# Mutating a minibinder against dCMP deaminase

The target is dCMP deaminase from Bdelloidea: MNGQFHDVSFKPIPQGIPFDDYKPPNWDEFFMLKVYLTAKKSKDPRTKIGAVLVRDRRDLISGYNGIPEGVRDLTNRFERPTKYMFFEHAERNAIFTAARHGIRTEGATLYVQALPCVDCARAIIQSGIKKIYVHEQFYKLSTTIKREKWLGHDDITMQMFDEANVELVMLNLPNLKVDAYLDGLVYHLGS

The starting minibinder is: GKRTYKVIFKYYGSAAENFKLDDYFAFLSKRYTVKSAEVSPYDTDDDSGDIQVVVIWELKPAN

In silico complex, binder last:
Amino acid sequence: MNGQFHDVSFKPIPQGIPFDDYKPPNWDEFFMLKVYLTAKKSKDPRTKIGAVLVRDRRDLISGYNGIPEGVRDLTNRFERPTKYMFFEHAERNAIFTAARHGIRTEGATLYVQALPCVDCARAIIQSGIKKIYVHEQFYKLSTTIKREKWLGHDDITMQMFDEANVELVMLNLPNLKVDAYLDGLVYHLGS
Amino acid sequence: GKRTYKVIFKYYGSAAENFKLDDYFAFLSKRYTVKSAEVSPYDTDDDSGDIQVVVIWELKPAN
């Protein structure tokens, strides 16, 4: 009798909550959520970055920072300083993935967490991307943590975008609830 | 020195409703010389009905 039965535990059905106060994300929130979802794919043990290309309110392609496809994920390649030689940036991965799949980038908008570095800025310009949307909360967080050396490159990026007529937009999204993986720590942004 | 460049900041919801130019000026001035700011407050809602404020900042690198 006892040998025929195991303790059966049934988890309670989750309690439902009314959603009368629910507001859908606006389009900028929606695409920035996709950026953060994409960033979760990154194997970077310190900083996880995503990027999403958009046209006419449709996401075209995405990319995240990582070692290029087919290049082996050897442990030492995830550690500083060797990591900087092997890791490709989210922005460039999105652009090159679009190229591999024959997806036109001309006139597109790029959503990304932080201001692109100078290398990514050049790739963005040469791919014909016209708008860069940056998550201001992540940018403020990263610039507060990072050293002045990194900030010196931001003005060069901003200058190139201005000269090339690439519109740079800082999106202040206080209600965007996302997890930012930055410099070995996770930050829960938004309330 | 370096040329000025323009950056657009968009603020939504409570950030737009409680928008204070001086708070953002203080943040930017830690890193840039702020040459001008053009504020274009919008009551324009998207599908969510959020209030939006757009600020065009004219910046110059601090050095």

All structures and binding outcomes here are computed predictions, with no experimental measurements behind them.

## Candidate 1: S48→D

If S48→D is applied to the binder, predicted binding stays flat. This loop serine only grazes target K23 and N26. Aspartate could pair with the lysine, but it too only brushes K23, so S48 stays.

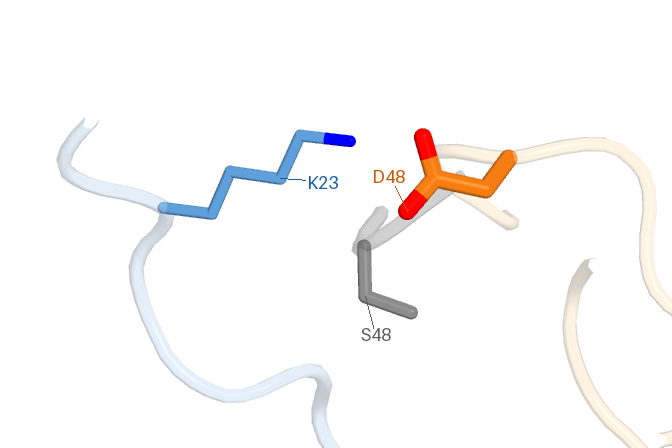
S48→D near target K23, with the old binder overlaid on the new pose, the old side chain gray, the new one orange and target residues blue. Dashes in these pictures mark polar contacts in a single prediction; the discussion ignores those that don't recur across predictions.

## Candidate 2: Y5→W

Y5→W probably makes no difference to modelled binding. On the binder's first strand, Y5 lies against target M158, Q159 and D162. Tryptophan keeps those contacts and reaches target D155, without evident benefit. Y5 is retained.

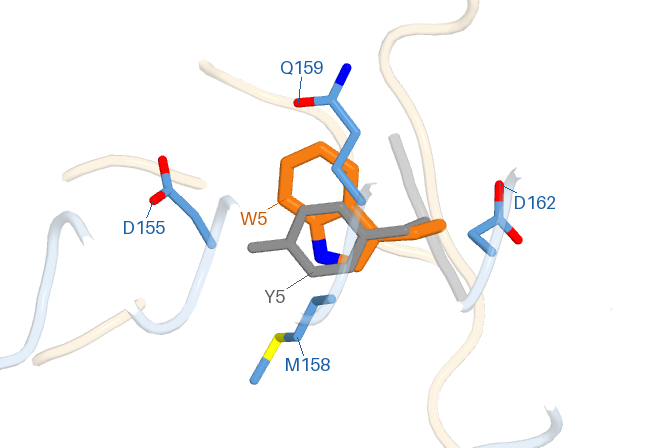
Y5→W with target D155, M158, Q159 and D162.

## Candidate 3: Y32→I

The predicted grip of the Y32→I variant tightens. The loop tyrosine hydrogen-bonds to target Y139 and touches M158, whereas isoleucine makes no lasting target contact.

The benefit may be indirect. Binder K6 gains a backbone hydrogen bond to target D162, binder Y5 trades target M158 for E163, and binder F27 trades target K140 for R147. Y32→I is carried forward.

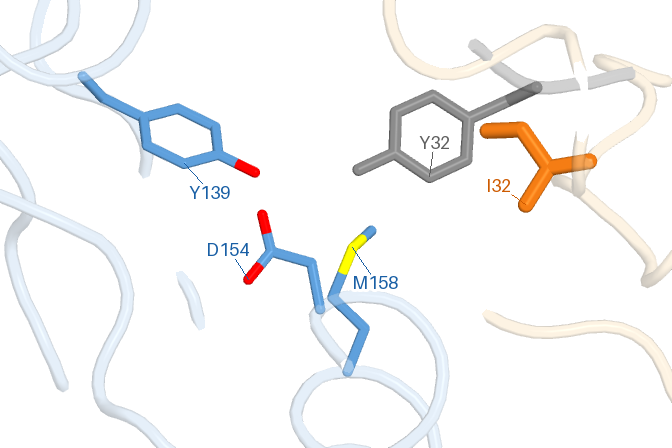
Y32→I with target Y139, D154 and M158.

## Candidate 4: F27→I

In the F27→I mutant, computed binding is preserved. F27, in the binder's second helix, rests against target T143 and R147, while isoleucine meets R147 and L151. The aromatic ring appears dispensable, but with nothing gained, F27 stays.

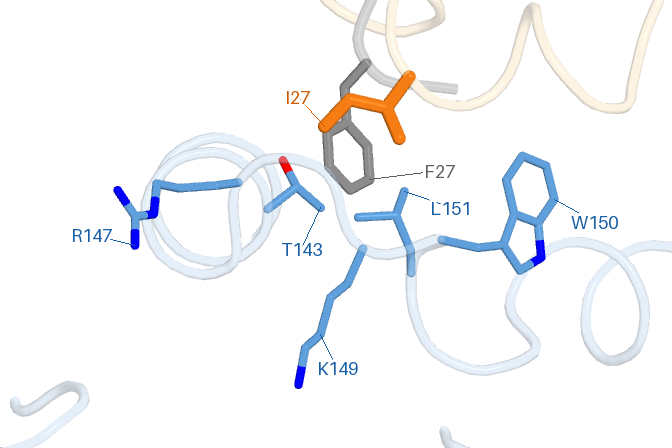
F27→I with target T143, R147 and L151.

## Candidate 5: K6→H

With K6→H, the modelled association seems to hold. This first-strand position keeps its backbone hydrogen bond to target D162, and histidine adds another hydrogen bond to the same residue. Binder K10 and F27 lose some packing, which may offset the addition. K6 remains.

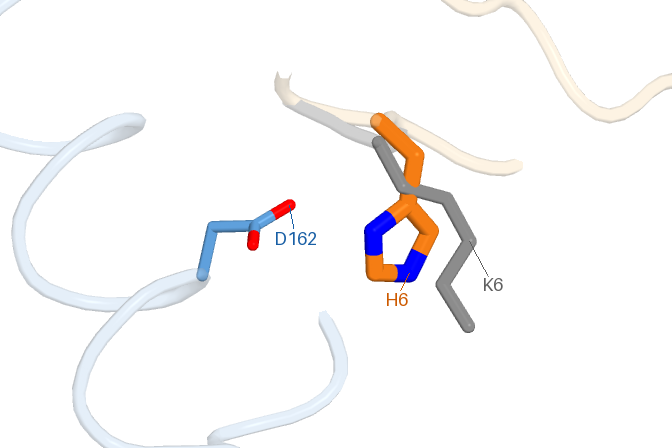
K6→H beside target D162.

## Candidate 6: K10→R

Predicted affinity after K10→R stands above that of the best design so far. Either residue pairs its first-strand backbone with target M170 and N172 and lies across V169 and L171. Lysine hydrogen-bonds to target Y133, whereas arginine forms a salt bridge with target D28.

Arginine's longer reach and broader charged group plausibly help, although the bridge comes and goes in later models. R10 is kept.

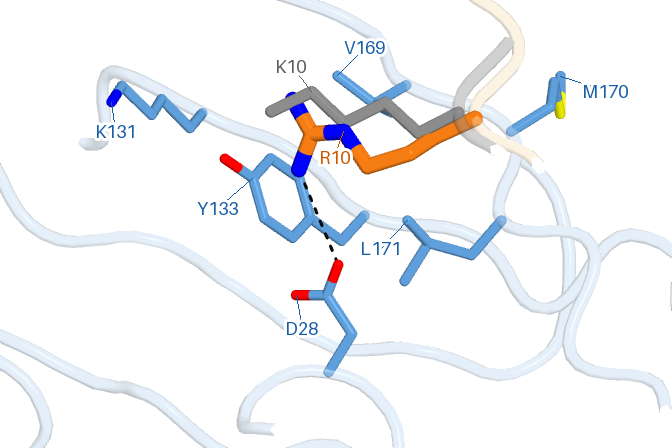
K10→R with target D28, Y133, V169 and L171.

## Candidate 7: D50→G

If D50→G is applied, binding is expected to go up. In the best design so far, this third-strand aspartate has no persistent target contact, and glycine has none either.

Elsewhere, binder D45 gains a salt bridge with target R57, binder D46 meets target N26, and binder R10 hydrogen-bonds to target Y133. Extra flexibility or less negative charge may let the neighbouring acidic loop settle. G50 is carried forward.

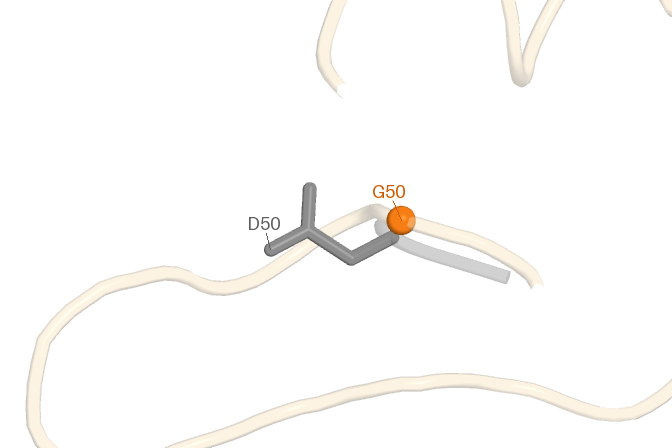
D50→G, with no target residue close enough to draw.

## Candidate 8: Y24→L

Y24→L probably improves binding, according to the prediction. The second-helix tyrosine leans on target E136 and K140, while leucine hardly reaches E136. Binder S48 takes over from D47 in bonding to target N26, and binder D46 loses a hydrogen bond to target W27. These contacts do not explain the gain. L24 is kept.

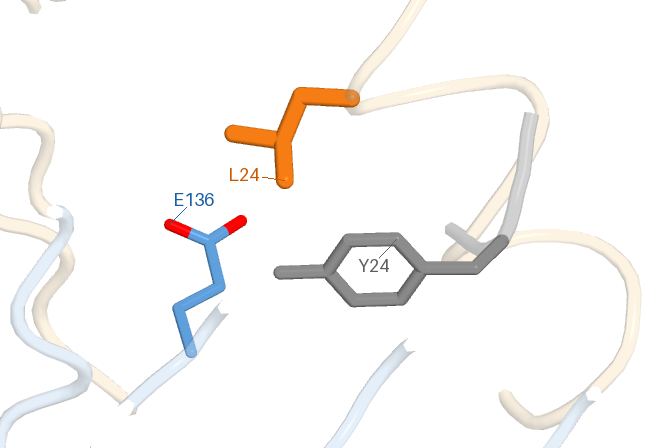
Y24→L near target E136, with the old binder overlaid on the new pose.

## Candidate 9: Y12→L

The predicted grip of the Y12→L variant loosens sharply. On the first strand, Y12 hydrogen-bonds to target D28, sits against D28 and L173, and pairs its backbone with N172. Leucine merely skims target N26 and N172.

Leucine has neither the hydroxyl nor the long, flat ring. Since the backbone pairing disappears too, tyrosine likely anchors this end of the strand. Y12 stays.

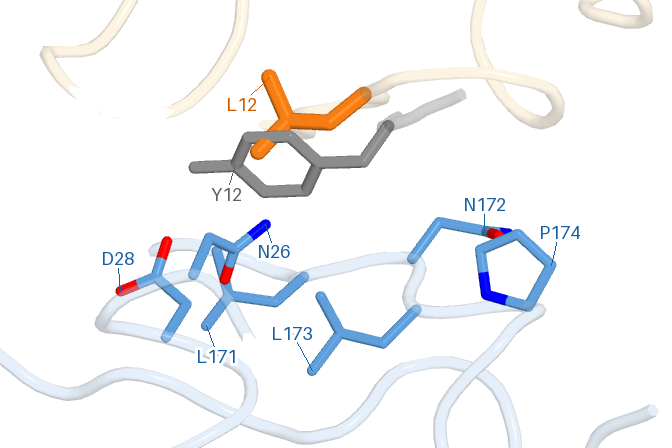
Y12→L with target N26, D28, N172 and L173.

## Candidate 10: F27→D

In the F27→D mutant, predicted binding is about unchanged. F27 now rests on target Y139 and K140. Aspartate instead forms a salt bridge with target K140 and both touches and hydrogen-bonds to W150.

Binder Y5 and F9 pick up some packing, but the hydrogen bonds from binder Y5 to target Q159 and binder K6 to target D162 vanish. The gains and losses may cancel, and F27 is retained.

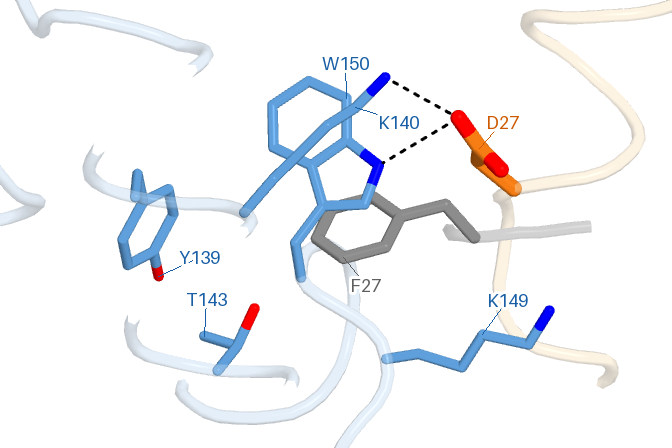
F27→D with target Y139, K140 and W150.

## Candidate 11: V7→I + R31→L

With V7→I + R31→L, the modelled association seems to improve. On the first strand, I7 keeps valine's contacts with target M158 and L168 and adds M170. In the second helix, R31 only grazes target T143, whereas leucine settles against W150, D154 and D155.

Fuller hydrophobic packing is a reasonable explanation at both sites, but neither mutation is tested alone, so neither can take the credit. Both are carried forward.

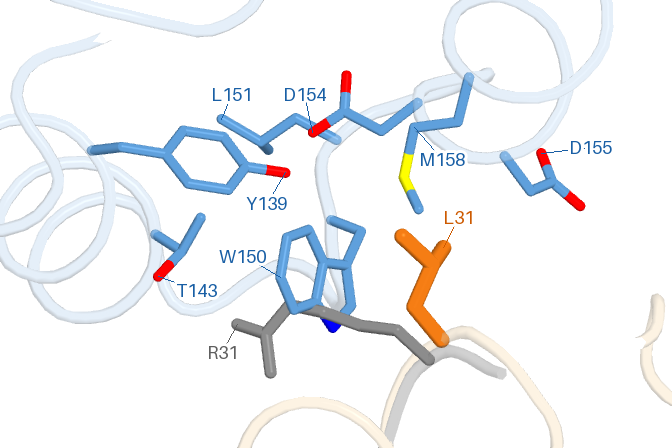
R31→L with target T143, W150, D154 and D155.

## Candidate 12: L24→K + L31→Y

Computed affinity after L24→K + L31→Y stands below that of the best design so far. Both sit in the second helix. L24 scarcely meets target E136, and lysine there brings a positive charge close to target K140. Tyrosine at binder position 31 keeps target D155 but loses W150 and D154. Binder Y11 also lets go of target E136.

Charge repulsion, a poorer fit for the ring, or both could be responsible. The two leucines stay.

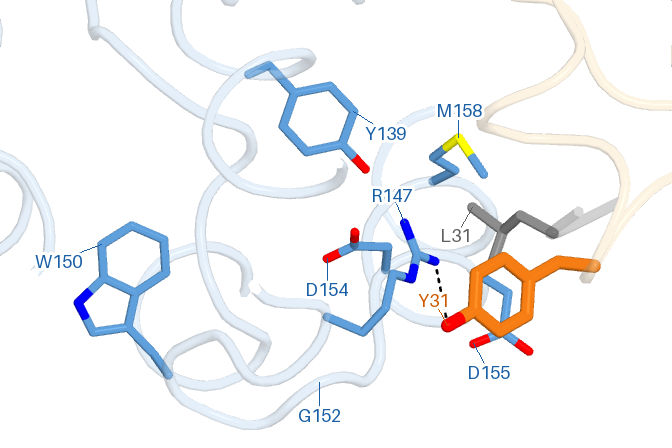
L31→Y with target W150, D154 and D155.

## Candidate 13: L31→I

If L31→I is applied, predicted binding stays level. Isoleucine keeps target D154 and D155 and exchanges W150 for L151, while binder I32 gains contact with target D155. Either aliphatic shape seems to suit the site, and L31 remains.

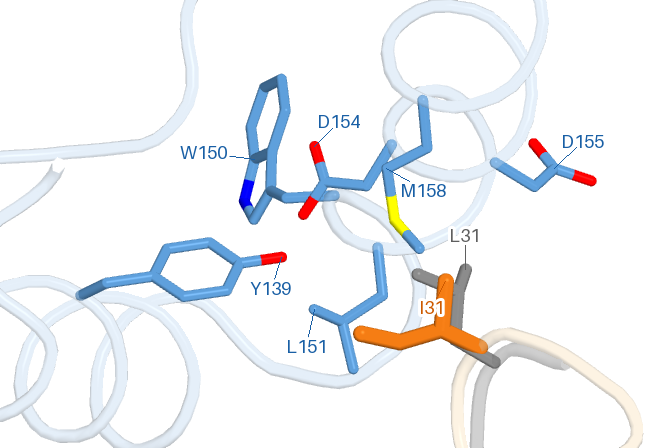
L31→I with target W150, L151, D154 and D155.

## Candidate 14: Y5→T

Y5→T probably impairs modelled binding. Y5 now hydrogen-bonds to target Q159 and E163 and lies against both, as well as D162. Threonine retains only the D162 contact, and binder K6 loses its backbone hydrogen bond to that residue.

Given the earlier tolerance of tryptophan, this position seems to need a large ring to span the target helix. Y5 stays.

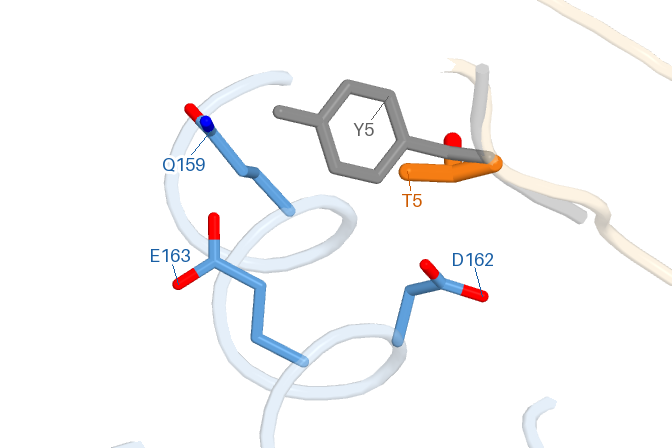
Y5→T with target Q159, D162 and E163.

## Candidate 15: K30→L

The predicted grip of the K30→L variant neither tightens nor loosens. The second-helix lysine lies against target W150, while leucine only brushes R147. That lysine contact apparently contributes little, and K30 is left in place.

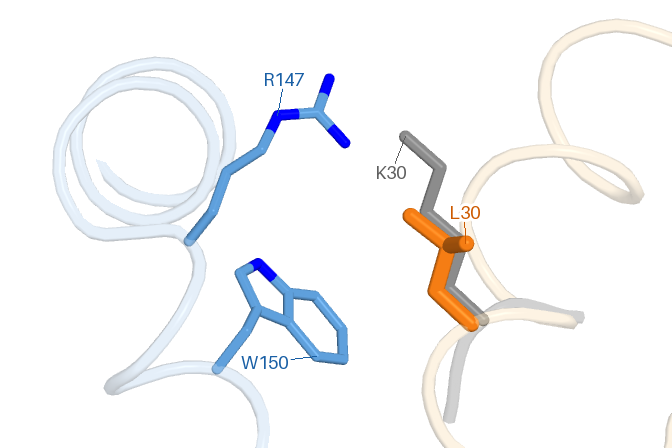
K30→L with target R147 and W150.

## The resulting design

The best design overall is candidate 11, which carries V7→I + K10→R + Y24→L + R31→L + Y32→I + D50→G. It is predicted to bind far better than the start, and its interface is modelled with confidence.

Its sequence is: GKRTYKIIFRYYGSAAENFKLDDLFAFLSKLITVKSAEVSPYDTDDDSGGIQVVVIWELKPAN

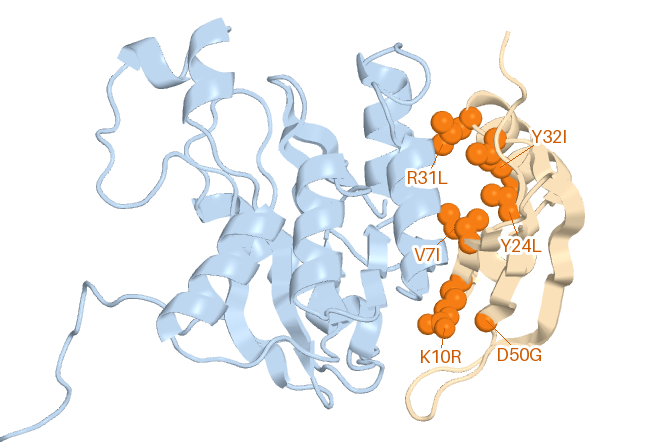
The final complex, with the target pale blue, the binder pale orange and side chains that differ from the start as orange spheres.

## What this target wants from a binder

The predictions favor a first strand whose backbone pairs with target L168, M170 and N172 through binder positions 8, 10 and 12. They favor an aromatic anchor at each end: tyrosine at 12 against target D28 and L173, and a large ring at 5 along target Q159 to E163. Between these, arginine is preferred to lysine at binder position 10.

Aliphatic side chains at binder positions 7 and 31 are favored as a pair, facing target M158, L168 and M170 and the W150 patch, respectively. Binder L24, I32 and G50 are favored despite little direct contact, while positions 6, 27, 30 and 48 tolerate the substitutions tried.

The predictions argue against shrinking either aromatic anchor, especially Y12, and against combining lysine at binder position 24, near target K140, with tyrosine at binder position 31.